User: The target is a Dabb family protein from Tenacibaculum maritimum: MNHELLEGKIRHIVLFKFKESITTSERNEVIKRFTDLRNTTKNGKKYIHSIEYGNQNSKEGVDKDYEIAFLVTFNSLADRDYYVGKPFLTAPGTFDPQHDAFKNFVGPFLDLENANGGVLVFDYVLKY

The starting binder is a nanobody, numbered sequentially along its chain: EVQLVESGGGLVQAGGSLRLSCVASGITLNSPQMAWYRQPPGNERDWVATIFFDYTEYADSVKGRFTVSRDNAKNTLYLQMNSLEPEDTATYYCWDGDRRIWGQGTLVTVSS

Backbone model:
Amino acid sequence: MNHELLEGKIRHIVLFKFKESITTSERNEVIKRFTDLRNTTKNGKKYIHSIEYGNQNSKEGVDKDYEIAFLVTFNSLADRDYYVGKPFLTAPGTFDPQHDAFKNFVGPFLDLENANGGVLVFDYVLKY
Amino acid sequence: EVQLVESGGGLVQAGGSLRLSCVASGITLNSPQMAWYRQPPGNERDWVATIFFDYTEYADSVKGRFTVSRDNAKNTLYLQMNSLEPEDTATYYCWDGDRRIWGQGTLVTVSS
């Protein structure tokens, strides 16, 4: 892959840990809903460059029990900010309502009583 | 230099109410996941409530009596505690999921 074509894009990494009670079917529903966000729009136009995902398979022992990673790529900081939305952007029309709905949908599936957290988010500007 | 500071604890009679606050210094309190825990005297720290964006989740022992919320303009996480019982006596800690840090705690004592 040619990293020069992606230089300057924004990478948004999201890791989830599910509740122990979550079934394979429920896990697959979360994956489907997350990846379907690739079709969401800003001002009537798709704005997400890509969404990729995969299951955790490192054996190094430092994964903190996160089970799955999603990698969302944006063309600009402004597109990332529109996607992330609340709590940073709260006025109607300033944020992606479909991602906002996803955030409210996913909470019940995550391990939210774990002091390691049910979600980790890490963003960066792609340089290399 | 980054700190979480809880306040609002104190002595209250059973059936009473308290509102706890957690204020961050050195950071903006905007983590996707934040939570309250409590440590009863002589016991381990127990989970009380989590806020995840607009979604909230509670331990069974506090459901219907406690409400977690946050006010981003005031950089504050709240725990409204109603219908308090002696079993709610504990030091209450707020937790920031992004930075994995704890506050110093605020003591709540519920008398019968």

Model: Every structure and binding outcome discussed here is a computed prediction, not a measurement.

User: Is the binder weaker or stronger with P32Y?

Model: Neither, by prediction, so the starting design stays. In CDR1, the proline only grazes target V119, whereas tyrosine rests against target V121. Meanwhile, binder Y37, W95 and W102 each lose a contact with target A115, which may cancel the gain.

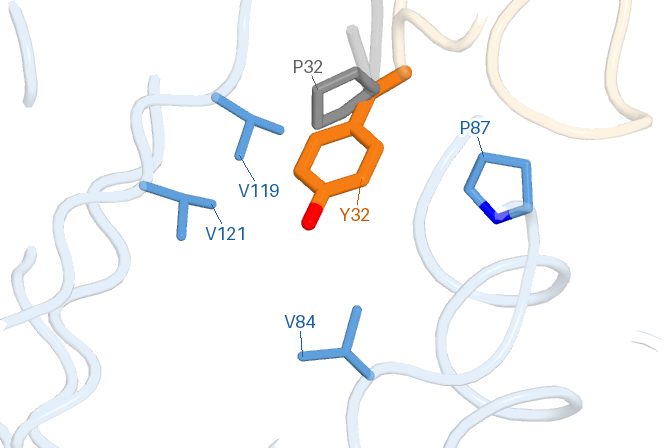
P32Y with target V84, P87, V119 and V121, showing the old side chain in gray, the new one in orange and target residues in blue. Only one of the repeated predictions is pictured each time, with dashes for its possible hydrogen bonds; a bond that most other predictions lack is treated as absent in the text.

User: Q33Y: keep or toss, binding-wise?

Model: Keep; predicted binding improves, making this the best design so far. Like glutamine, the CDR1 tyrosine lies against target L112 and G117 and hydrogen-bonds to the G118 backbone. It gives up a bond to the L112 backbone, and some packing disappears elsewhere, but binder R100 gains a bond to the backbone of target V119. A broad ring may cover this leucine and glycine surface better.

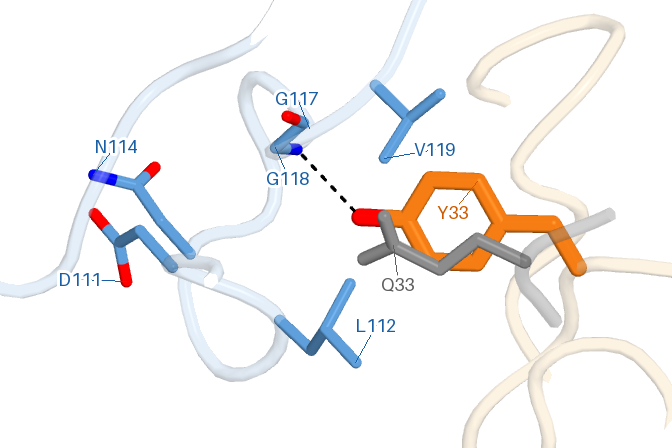
Q33Y with target residues including L112, G117, G118 and V119.

User: Is complex formation favoured or disfavoured by D98F?

Model: Favoured in the model, so it joins Q33Y. The CDR3 aspartate has no lasting partner, while phenylalanine reaches target V119, plausibly burying nonpolar surface. Binder D54 also trades its salt bridge with target K86 for contact with N104, escaping the like charge of target D100. Binder W95 loses its hydrogen bond to target A115.

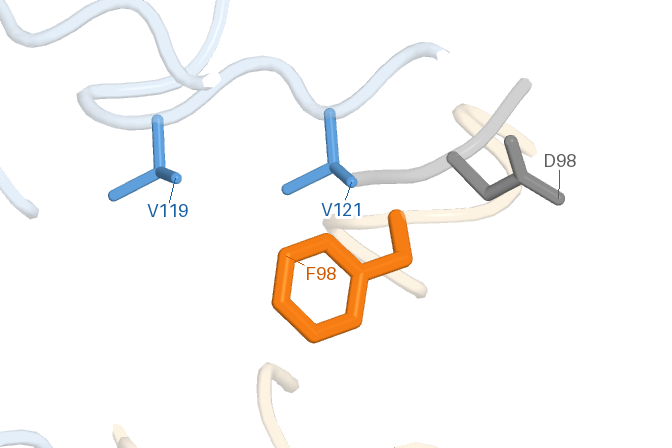
D98F with target V119 and V121.

User: What is the binding consequence of L29M, D54E and E57G together?

Model: Decline, as predicted here, so none is kept. In CDR1, methionine touches target P87 and F88 as leucine does. In CDR2, E54 holds on to target N104 and adds a hydrogen bond, while E57G removes the salt bridge to target K19. That loss is a plausible cause, but this design cannot separate the changes.

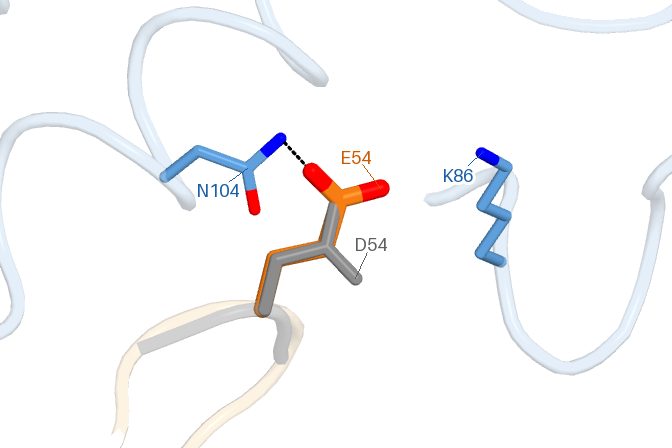
D54E with target K86 and N104.

User: Weaker or stronger with Y55H?

Model: Neither, in the prediction, and Y55 stays. Histidine at this CDR2 position still meets target G107 and P108 but lacks tyrosine's contact with L112, suggesting that this contact is dispensable.

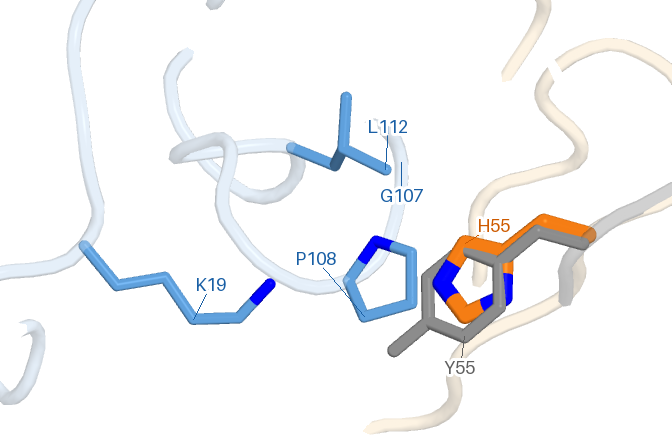
Y55H with target K19, G107, P108 and L112.

User: L29M alone: keep or toss?

Model: Either; modelled binding is about the same, so L29 stays. Both flexible, nonpolar side chains sit against target P87 and F88. This points to D54E, E57G or the combination as the source of the earlier decline.

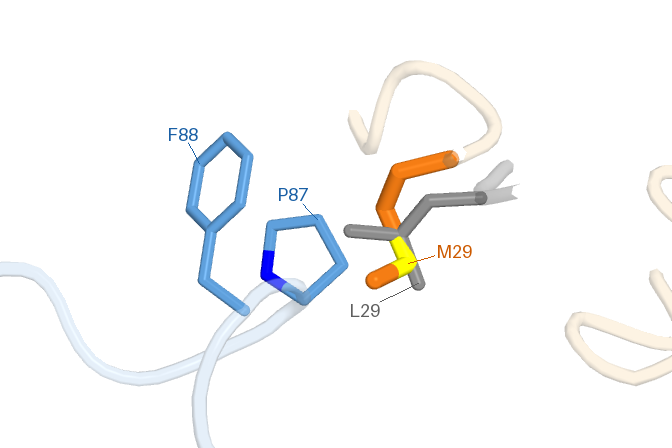
L29M with target P87 and F88.

User: Does F52I favour or disfavour the complex?

Model: It is predicted to disfavour it strongly, so F52 stays. This CDR2 ring nestles among target G107, L110, L112 and V119. With isoleucine, the binder cannot be placed reliably. Being nonpolar is apparently not enough, and the patch probably needs the ring's size and flat shape.

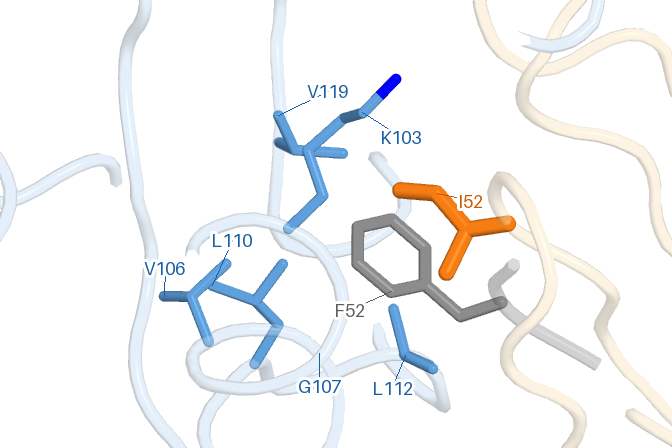
F52I with target residues including G107, L110, L112 and V119.

User: Give a verdict on the effect of L29P, P32Y and F53Y on binding.

Model: Improvement, by prediction, and all three enter the best design so far. Binder P29 retains leucine's contacts with target P87 and F88, and Y53 in CDR2 leans on target K103 as phenylalanine does. Binder P32 by now touches target P87, and tyrosine extends that contact to K86. The wider coverage may help, but P32Y alone makes little difference in the starting design, so no single change earns the credit.

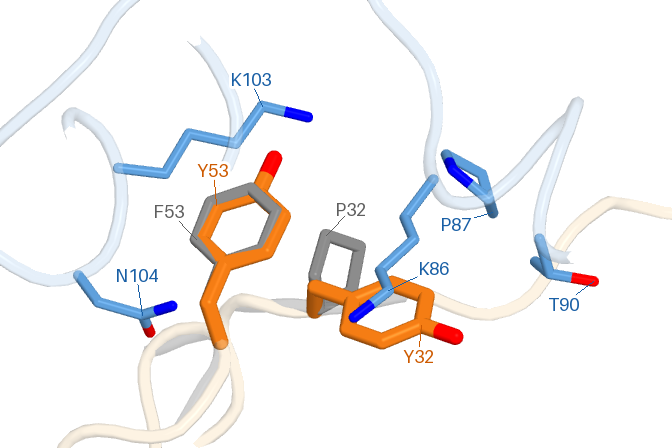
F53Y and P32Y with target K86, P87, T90, K103 and N104.

User: Is the binder weaker or stronger with Y33A, Y53K and D54R?

Model: Far weaker, the model predicts, and the changes are dropped. Beforehand, binder Y33 covers target L112 and G117, Y53 meets target K103, and D54 hydrogen-bonds to target N104. Afterwards, no dependable arrangement emerges. Removing two rings could be responsible, as could bringing positive charges near the target's lysines.

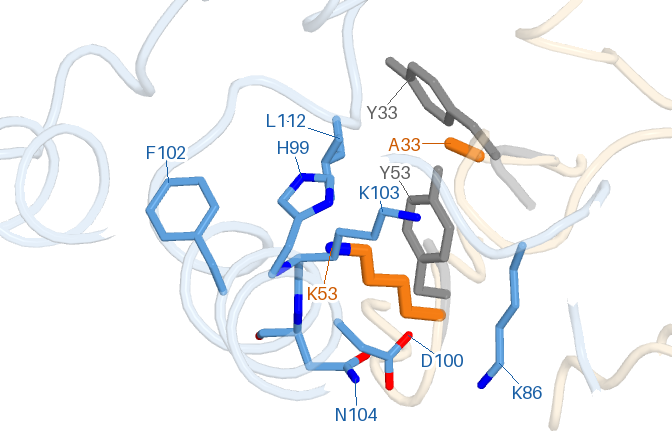
Y33A and Y53K laid onto the earlier design's pose, with target residues including K86, K103, N104 and L112.

User: Keep or toss Y32R?

Model: Toss; predicted binding worsens sharply. Tyrosine rests on target K86 and P87, whereas arginine finds no stable partner and the binder sits differently. Repulsion from the positive K86 is a reasonable explanation.

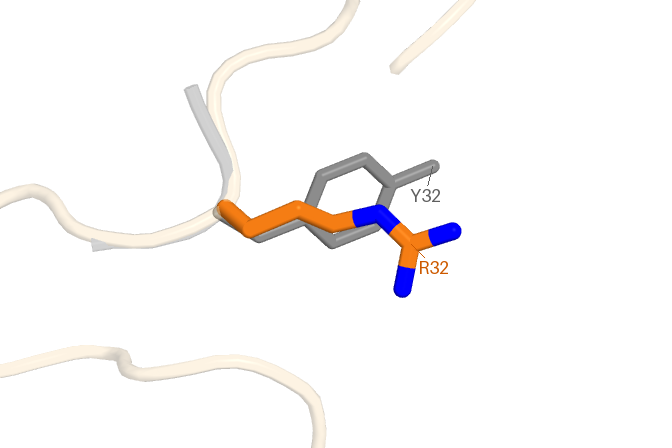
Y32R, with the earlier binder laid onto the variant's pose.

User: Is complex formation favoured or disfavoured by Y32R, Y53F and Y55F together?

Model: Heavily disfavoured in the prediction, so none carries forward. The binder again shifts: R32 loses target K86 and P87, F53 loses target K103, and F55 meets target F88 instead of G107, P108 and L112. Y32R alone is similarly damaging, so the missing hydroxyls need not be to blame.

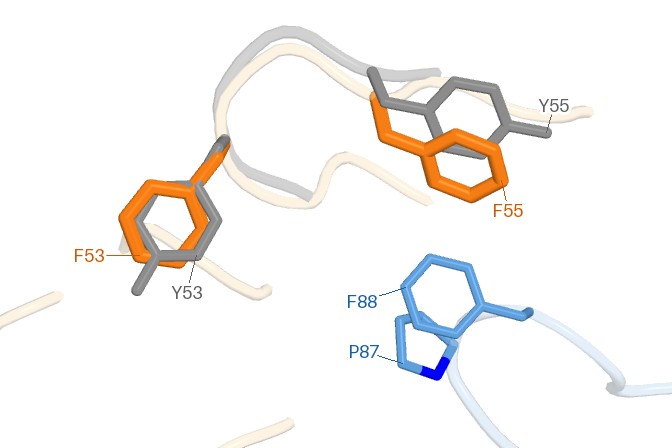
Y55F and Y53F with target P87 and F88, the earlier binder laid onto the variant's pose.

User: Describe the binding consequence of Y53L.

Model: Decline, and the predicted drop is large, so Y53 stays. Its ring lies against target K103, while the leucine variant has no trustworthy placement. Both phenylalanine and tyrosine can make this contact, suggesting that an aromatic face suits the lysine's long, charged side chain.

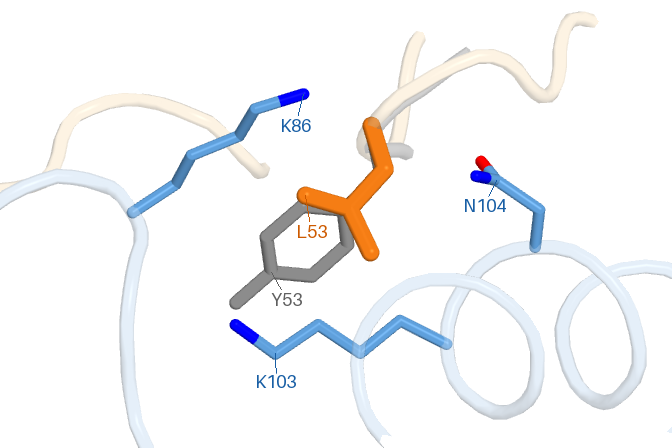
Y53L laid onto the earlier design's pose, with target K86, K103 and N104.

User: Weaker or stronger with F98L?

Model: Weaker, by prediction, so F98 stays. Leucine loses the contact with target V119, probably because its reach is shorter. Binder F52 picks up target V106, but that apparently does not compensate.

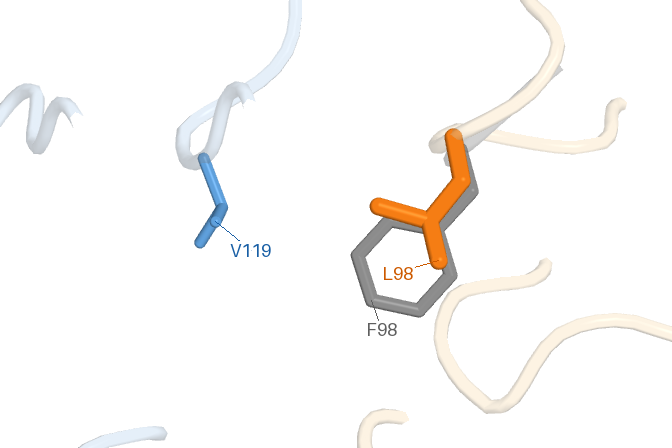
F98L with target V119.

User: Y32E: keep or toss, binding-wise?

Model: Either; computed binding hardly moves, and Y32 remains. Glutamate touches target K86 and P87 just as tyrosine does, so a ring seems unnecessary here. Tolerance of a negative charge also fits the idea that K86 repels arginine.

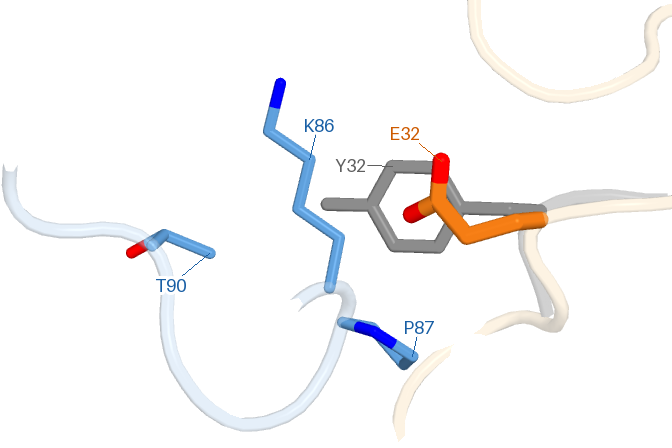
Y32E with target K86, P87 and T90.

User: Does D54H favour or disfavour the complex?

Model: Neither; predicted formation is essentially unaffected, and D54 stays. Histidine preserves the packing and backbone hydrogen bond with target N104 but loses aspartate's additional bond, while binder F52 gains contact with target V106. A negative charge seems optional at binder position 54.

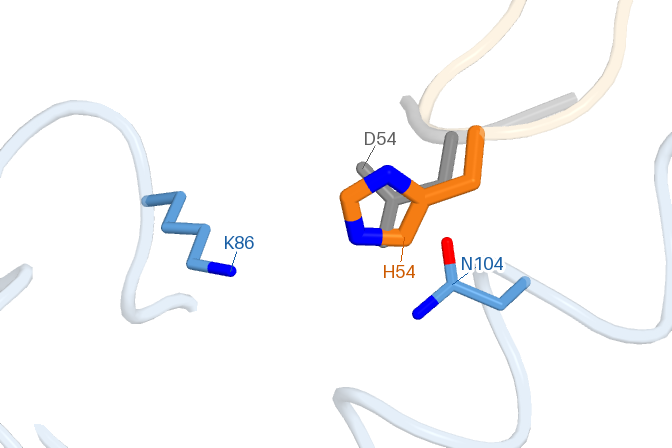
D54H with target K86 and N104.

User: What verdict describes the effect of P29I on binding?

Model: Decline, a steep one in the model, so P29 stays. Isoleucine loses proline's hold on target P87 and F88, and binder F98 and R100 both lose target V119. Leucine and methionine fit here in earlier designs, so branching next to the backbone may be the problem, though the contacts alone do not establish why.

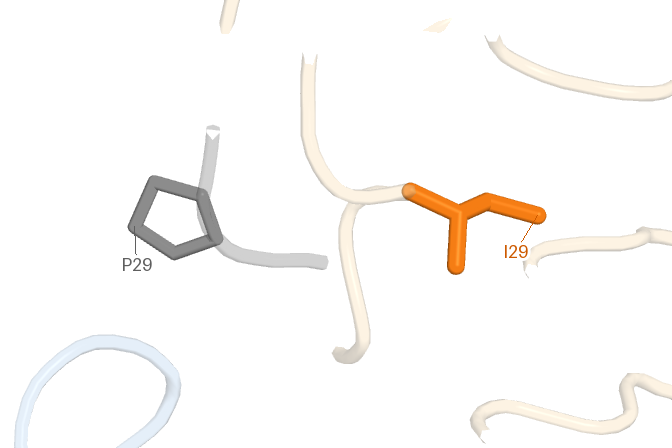
P29I, with the earlier binder laid onto the variant's pose.

User: Is the binder weaker or stronger with P29E, T50M and E57Q?

Model: Much weaker, by prediction, so all three are discarded. Beforehand, binder P29 meets target P87 and F88, T50 in CDR2 touches target L112 and hydrogen-bonds to its backbone, and E57 pairs with target K19 despite the nearby negative E113. The variant cannot be positioned with confidence. Charge on a nonpolar patch, bulk in place of a small hydroxyl side chain and a missing salt bridge could each contribute.

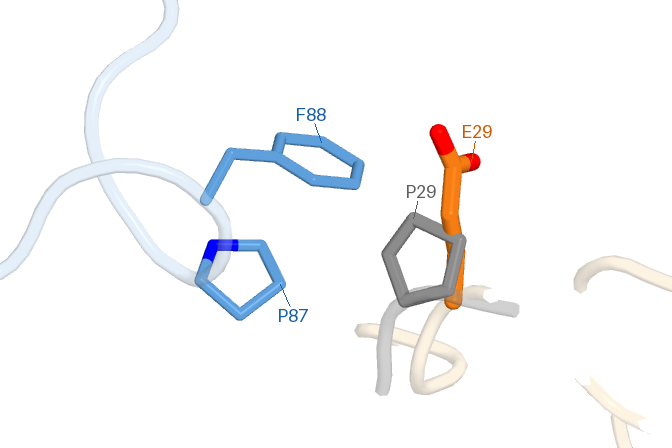
P29E with target P87 and F88.

User: Which design is best overall?

Model: The one carrying L29P, P32Y, Q33Y, F53Y and D98F. Its interface is confidently modelled, and it is predicted to bind far better than the start: EVQLVESGGGLVQAGGSLRLSCVASGITPNSYYMAWYRQPPGNERDWVATIFYDYTEYADSVKGRFTVSRDNAKNTLYLQMNSLEPEDTATYYCWDGFRRIWGQGTLVTVSS

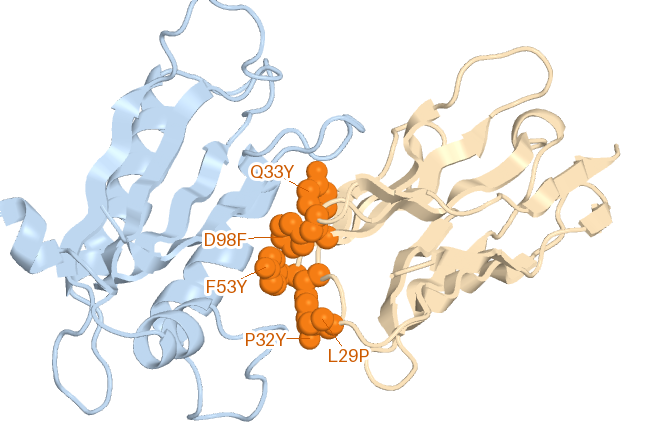
The whole final complex, with the target in pale blue, the binder in pale orange and side chains that differ from the start as orange spheres.

User: What does this target want from a binder?

Model: The predictions favour aromatic rings: binder Y33, F52 and F98 over the target surface around L112, G117 and V119, and Y53 against target K103. Target P87 and F88 accept proline, leucine or methionine at binder position 29. There is also latitude at binder 32 for tyrosine or glutamate, and at 54 and 55 for histidine.

Supporting contacts, not tested individually, include hydrogen bonds from binder Y37, T50 and R100 to the target backbone, the salt bridge from E57 to target K19, and binder W47, W95 and W102 along the target loop from E113 to G117.

The predictions argue against replacing the rings at binder 52, 53 or 98 with smaller aliphatic side chains, placing arginine at 32 beside target K86, or using isoleucine at binder 29.